A nanobody against a Pedobacter Hpt domain-containing protein

Target sequence: MRNTFQFSYINLDYVEEVSNGDLAYEKDIIELFISIIPQNVSSLLKQFELGSYQNVKRILHHMQSSTGIMGLNDKLGKYMDAIVEEDLENKVVKKNMQEISEVCLNAVEEAKNYLHTLE

Starting nanobody, numbered sequentially along the chain: QVQLVESGGGLVQAGDSLRLSCAASGRTGSLVTLGWFRQAPGKERERVASIDRLFGTTDYADSVKGRFTISRDNAKRTLYLQMNTLKPEDTAVYYCAAGFLTSPDYWGQGTQVTVSS

Predicted starting complex, target first:
Amino acid sequence: MRNTFQFSYINLDYVEEVSNGDLAYEKDIIELFISIIPQNVSSLLKQFELGSYQNVKRILHHMQSSTGIMGLNDKLGKYMDAIVEEDLENKVVKKNMQEISEVCLNAVEEAKNYLHTLE
Amino acid sequence: QVQLVESGGGLVQAGDSLRLSCAASGRTGSLVTLGWFRQAPGKERERVASIDRLFGTTDYADSVKGRFTISRDNAKRTLYLQMNTLKPEDTAVYYCAAGFLTSPDYWGQGTQVTVSS
Repeated sequence: MRNTFQFSYINLDYVEEVSNGDLAYEKDIIELFISIIPQNVSSLLKQFELGSYQNVKRILHHMQSSTGIMGLNDKLGKYMDAIVEEDLENKVVKKNMQEISEVCLNAVEEAKNYLHTLE
Repeated sequence: QVQLVESGGGLVQAGDSLRLSCAASGRTGSLVTLGWFRQAPGKERERVASIDRLFGTTDYADSVKGRFTISRDNAKRTLYLQMNTLKPEDTAVYYCAAGFLTSPDYWGQGTQVTVSS
């Protein structure tokens, strides 16, 4: 079922396919995303402040299933790749983490707003 | 670039309430930690209250706990500080601050709060 909500960040095509019209299941997936992504961003920021860039890479890899389910990997891919594939300079990691954090925080807000339209 | 603009300061009597506002403009999307600081004459700037965008977790200086409340209006991109039961010791310039990490990257110009006895 198509609704009138305009998404700028998330894409629900996959969620709608796997939920097969079950709105409660769709809400569960979205609520899990809202719960998990802030925890992952918090962990990324902590590891970056500690200089633990290998842990930053590990957390980014772990996030990909959640961000992929919500259709974010096209927006995030180049920023994640820049951290994973390049030398781990503080300046480069910080710049790409700012972009990742912005996409994730905006996506979480968007997901929360969407859920309110379903009440 | 981010700009932070405080408003709502003024002269009030002890026991009064006052609400400060901080309007954020520019590229605010990567800001994670938002807060209020204050600086009294001859003293170092101190953190008054903070809130994060990740969990909405708030933190307060001991001297203001129970009297001050930090909040954020996501739709308006505005940070608030509700200050109740004001004391002369609360007299200071209050600054809005925001950053990506725990240290602020951006500061407002400050708004004066003066509490007379």

All structures and binding outcomes here are computed predictions, not measurements.

1. S30T, in CDR1, leaves computed binding essentially unchanged. Serine and threonine both rest against target Q98, and the added methyl group finds no new partner. The starting nanobody remains the running best.

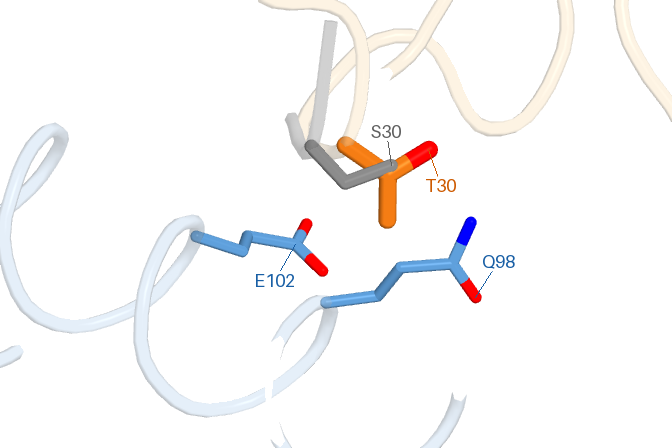
S30T beside target Q98 and E102, with the old side chain gray, the new one orange and target residues blue. Each close-up shows one of several predicted models, with close polar atoms joined by dashes; some don't hold up in repeat predictions, and the text doesn't count them.

2. With R53A, in CDR2, predicted affinity falls. The arginine lay against target L105, whereas the alanine design cannot be placed reliably on the target. Losing a long, positively charged side chain near an acidic surface may be responsible. The mutation is dropped.

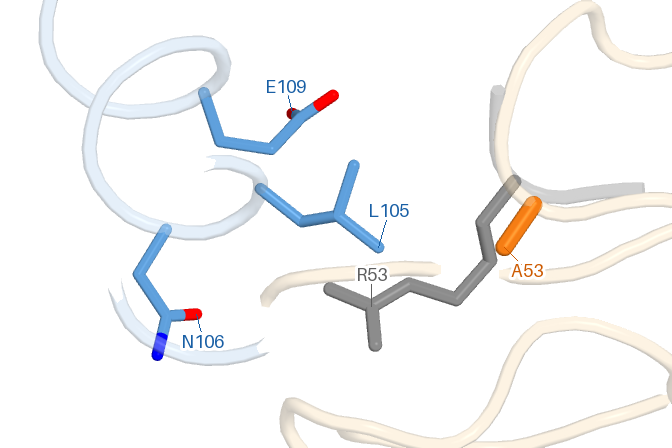
R53A with target L105, N106 and E109.

3. The CDR2 mutation F55L is predicted to make the nanobody bind more tightly. Leucine touches the same target residues as phenylalanine, P38, Q39 and S42, and binder T102 gains a packing contact with target E49. A smaller, more flexible hydrophobic side chain may fit this stretch of helix better than a flat ring. This design becomes the running best.

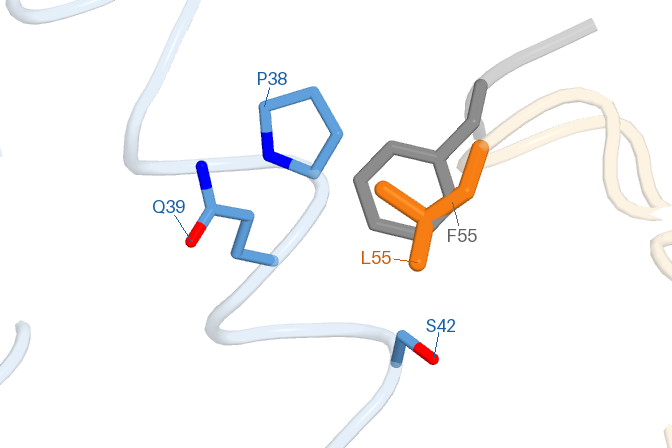
F55L with target P38, Q39 and S42.

4. G29D in CDR1 and L54F in CDR2 are together expected to hurt. Binder G29 only grazed target E102 and L105, but aspartate presses its negative charge close to E102, and binder S30 loses target Q98. At position 54, phenylalanine keeps target V41 and L105, gives up S42 and reaches P38, S101 and C104. Charge repulsion is a plausible cause, although this design cannot separate the mutations. Neither is kept.

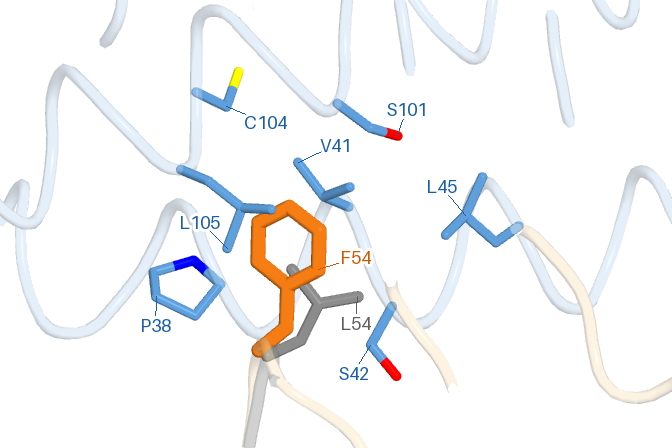
L54F among target P38, V41, S42, S101, C104 and L105.

5. Combining R27Y in CDR1 with F100I in CDR3 sends computed binding sharply down. Binder R27 formed salt bridges with target E99 and E102; tyrosine offers a hydrogen bond to E99 and packing against E102, but no charge. Isoleucine retains the phenylalanine's contacts with target L45, K94, M97 and Q98, while binder R53 leaves target L105. The lost charge pairing is a likely cost, though isoleucine's shape could also matter. The running best stands.

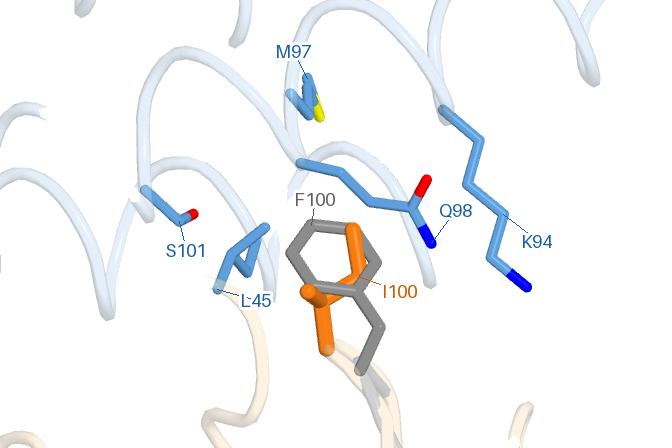
F100I with target L45, K94, M97 and Q98.

6. With S30D and F100L, predicted affinity rises substantially. Aspartate turns simple contact with target Q98 into a hydrogen bond, and leucine takes over the phenylalanine's site against target L45, K94, M97 and Q98. CDR1 also engages more closely: R27 packs against target E102, and T28 gains a backbone hydrogen bond to E102 and contact with L105. Binder V32 and R53 lose their contacts with target L45 and L105, respectively. Leucine may let the loops settle differently, but neither mutation can be credited alone. Both are carried into the new running best.

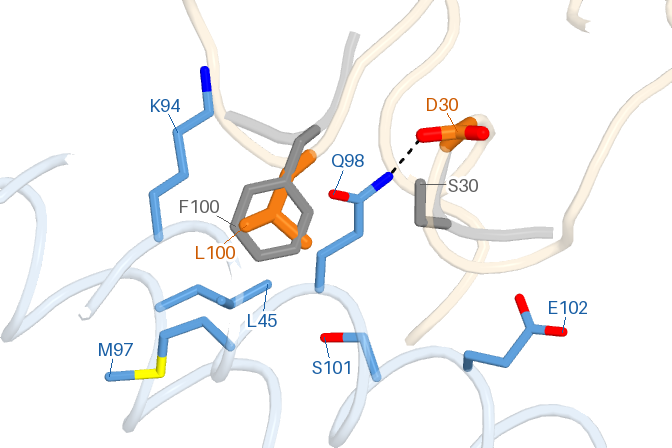
F100L and S30D with target L45, K94, M97, Q98 and E102.

7. The design carrying Y106N, in CDR3, is predicted to bind much more weakly. Neither tyrosine nor asparagine touches the target consistently, so the contacts do not explain the loss. The ring might support the shape of the loop. Tyrosine is retained.

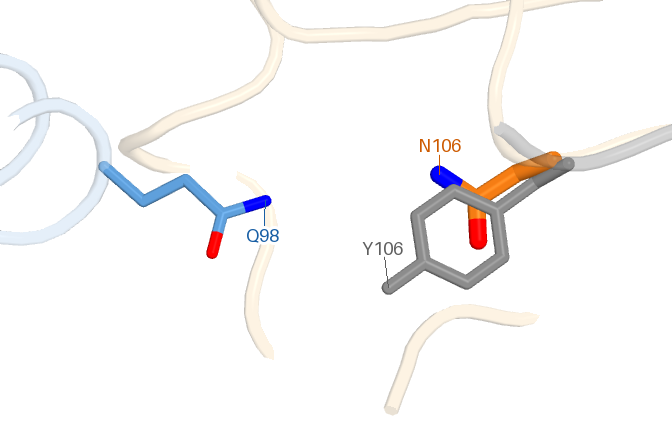
Binder mutation Y106N with target Q98.

8. D105G, also in CDR3, is expected to hurt badly. The aspartate formed a salt bridge with target K94, and the glycine design has no dependable bound model. Glycine removes the charge and may loosen the loop as well, so D105 stays.

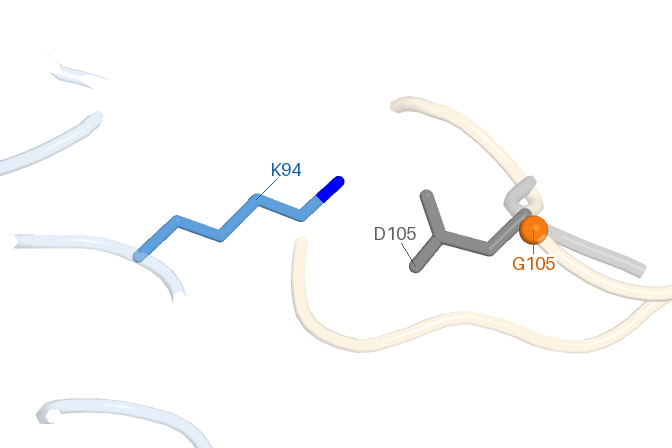
D105G, overlaid on the earlier design's pose, with target K94.

9. Predicted affinity holds steady with D30Y. Tyrosine leans on target Q98 instead of hydrogen bonding to it. Binder R27 loses its packing against target E102, and T28 its backbone bond to E102 and contact with L105. In exchange, binder V32, R53 and L54 pick up target L45, L105 and P38, respectively. These shifts may offset one another, and the aspartate's hydrogen bond appears dispensable. The running best keeps D30.

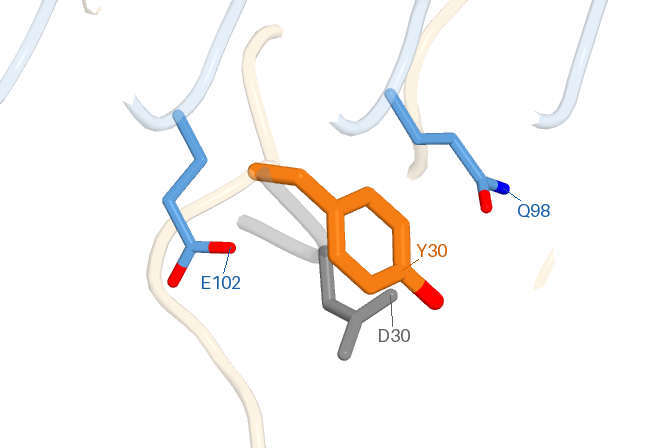
D30Y with target Q98 and E102.

10. T28N, in CDR1, makes no appreciable difference to computed binding. Like threonine, asparagine hydrogen bonds to target N106, touches L105 and bonds to E102 through its backbone, although it no longer packs against E102. The salt bridge from binder R27 to E102 and the bond from binder D30 to target Q98 disappear without an evident net cost. Either small polar residue seems to serve, and T28 remains.

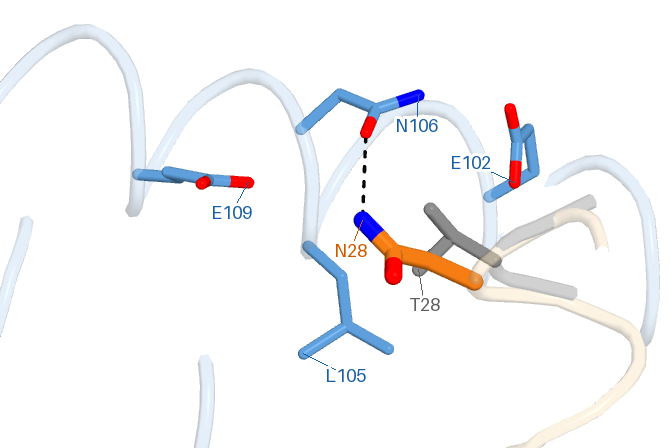
T28N with target E102, L105 and N106.

11. When D30S is paired with L100W, computed binding goes down steeply. Serine only brushes target Q98, without the hydrogen bond. Tryptophan keeps all the leucine's partners and adds target F48 and a hydrogen bond to S101. The R27 and T28 contacts gained in design 6 vanish, while binder V32 and R53 return to the target. Since position 30 has tolerated other changes, the bulky ring is the likelier cause, perhaps by altering how the loops sit. Both mutations are discarded.

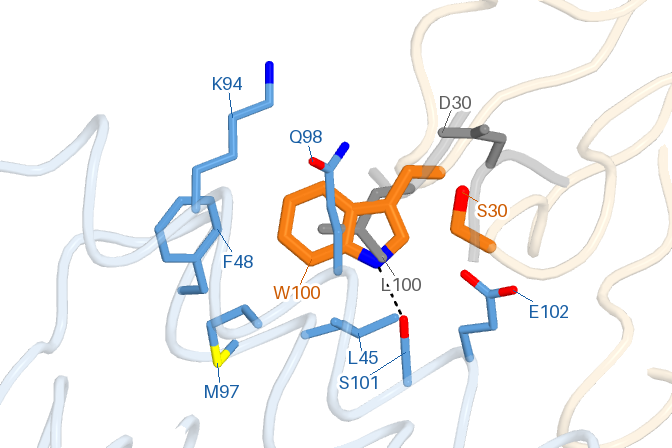
L100W and D30S with target L45, F48, M97, Q98 and S101.

12. L54F, now alone, is predicted to bind about as well as the running best. The ring trades target S42 for P38, L45, S101 and C104 while keeping V41 and L105. Binder R53 regains target L105, and D30 loses its bond to target Q98. This largely hydrophobic patch seems to accept a larger residue without rewarding it, which points to G29D as the problem in design 4, albeit on a different background. L54 is kept.

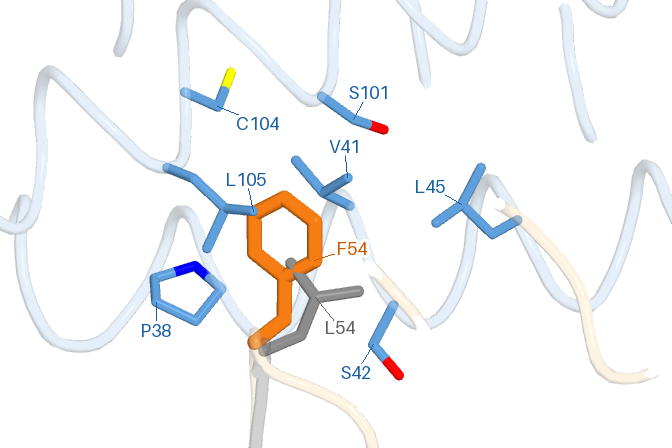
L54F with target P38, V41, L45, S101, C104 and L105.

13. Predicted affinity falls heavily with L101G, in CDR3. Leucine covered target L45, F48 and E49, and without it no convincing complex emerges. Glycine probably leaves this patch uncovered and makes the loop more mobile. The running best is unchanged.

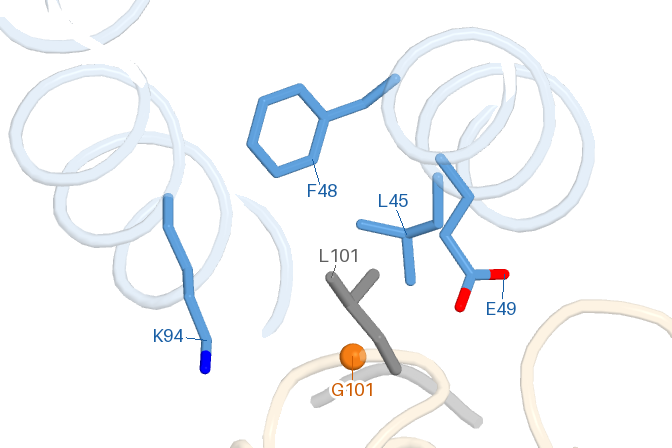
L101G, overlaid on the earlier design's pose, with target L45, F48 and E49.

14. R27G brings a large drop in computed binding. The salt bridges to target E99 and E102 are gone, glycine makes no lasting contact, and binder T28 and G29 both lose their backbone bonds to E102. Arginine thus appears to hold CDR1 against the acidic pair, consistent with design 5. It stays in place.

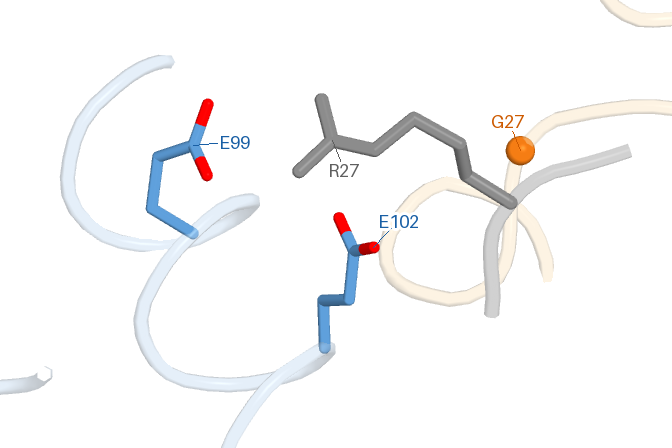
R27G with target E99 and E102.

15. The pair G29F and L54I is expected to hurt considerably. The glycine backbone hydrogen bonded to target E102, whereas phenylalanine has no stable partner. Binder T28 loses its E102 backbone bond and its contacts with target L105 and N106, and binder D30 comes near the like charge of E102. Isoleucine keeps target V41, S42 and L105 and adds P38, and binder V32 and R53 regain contact. As in design 4, a side chain at position 29 may disturb CDR1, though that mutation is again not isolated. Neither change is adopted.

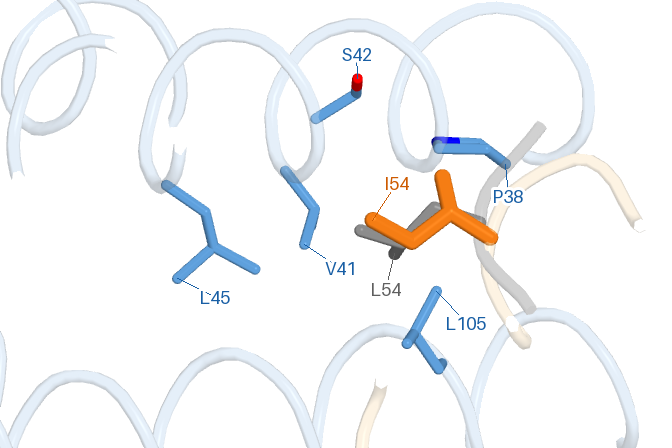
L54I with target P38, V41, S42 and L105.

16. With R53E, the nanobody is predicted to bind far more weakly. Both side chains merely skim target L105, so direct contact explains little, although the R27 and T28 contacts gained in design 6 are lost. Together with R53A, this suggests that the positive charge helps at a distance, near a target face bearing E102 and E109. R53 is retained.

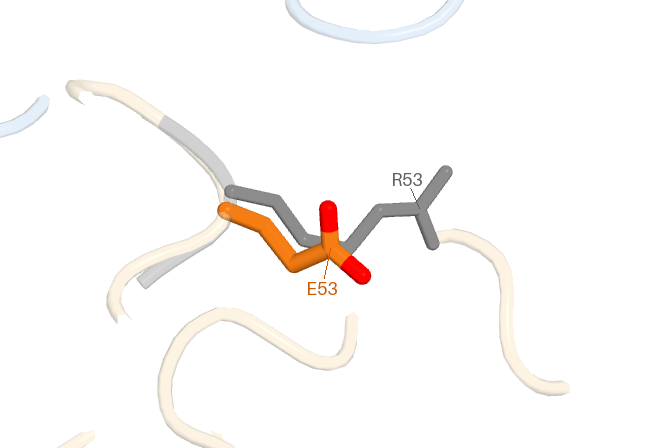
R53E, with no target residue near enough to be drawn.

17. For D30E with L101Y, computed binding goes down markedly. Glutamate touches target Q98 without hydrogen bonding, and tyrosine keeps target L45 and E49 but loses F48. The R27 and T28 contacts again give way to those of binder V32 and R53. That exchange was harmless in design 9, so a poor fit of tyrosine at position 101 is the more probable, though unproven, cause. Both mutations are dropped.

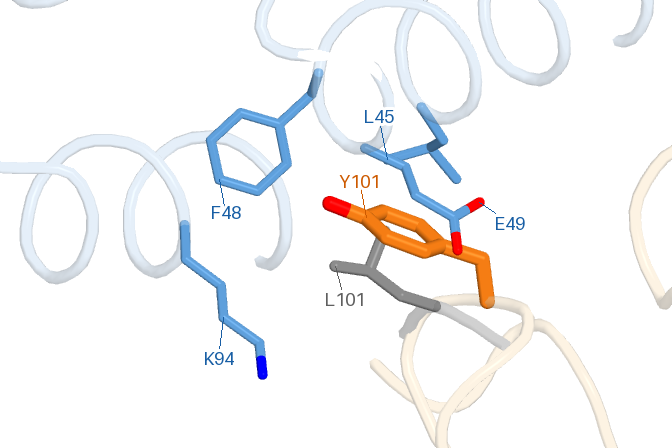
L101Y with target L45, F48 and E49.

The best overall is design 6, which carries S30D, F55L and F100L. Its interface is modelled with confidence, and its predicted affinity is far above that of the starting nanobody.

Final sequence: QVQLVESGGGLVQAGDSLRLSCAASGRTGDLVTLGWFRQAPGKERERVASIDRLLGTTDYADSVKGRFTISRDNAKRTLYLQMNTLKPEDTAVYYCAAGLLTSPDYWGQGTQVTVSS

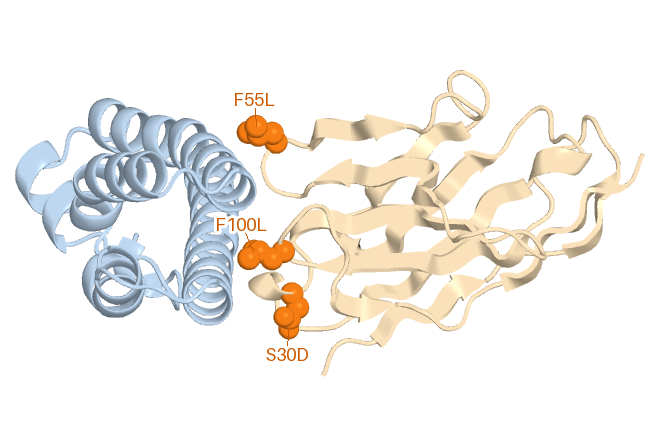
The final complex, with the target pale blue, the binder pale orange and side chains that differ from the start as orange spheres.

On this helical target surface, the predictions favor medium-sized hydrophobic side chains supported by complementary charges. Leucine is preferred at binder position 55, against target P38, Q39 and S42; at 100, against L45, K94, M97 and Q98; and at 101, against L45, F48 and E49. Position 54, against target V41 and L105, accepts leucine or phenylalanine. The favored polar contacts are binder R27 with target E99 and E102, binder D105 with target K94, and binder T102 with target E49, although T102 was never varied. A small polar residue at 28 and glycine at 29 let the CDR1 backbone meet target E102, while position 30 is permissive.

The predictions argue against glycine at binder positions 27, 101 and 105, and against replacing R53 or Y106 even though they make little direct contact. Less certainly, because these came in pairs of mutations, they disfavor acidic or bulky residues at 29, tryptophan at 100 and tyrosine at 101. Extra contacts from a larger side chain do not by themselves raise predicted affinity.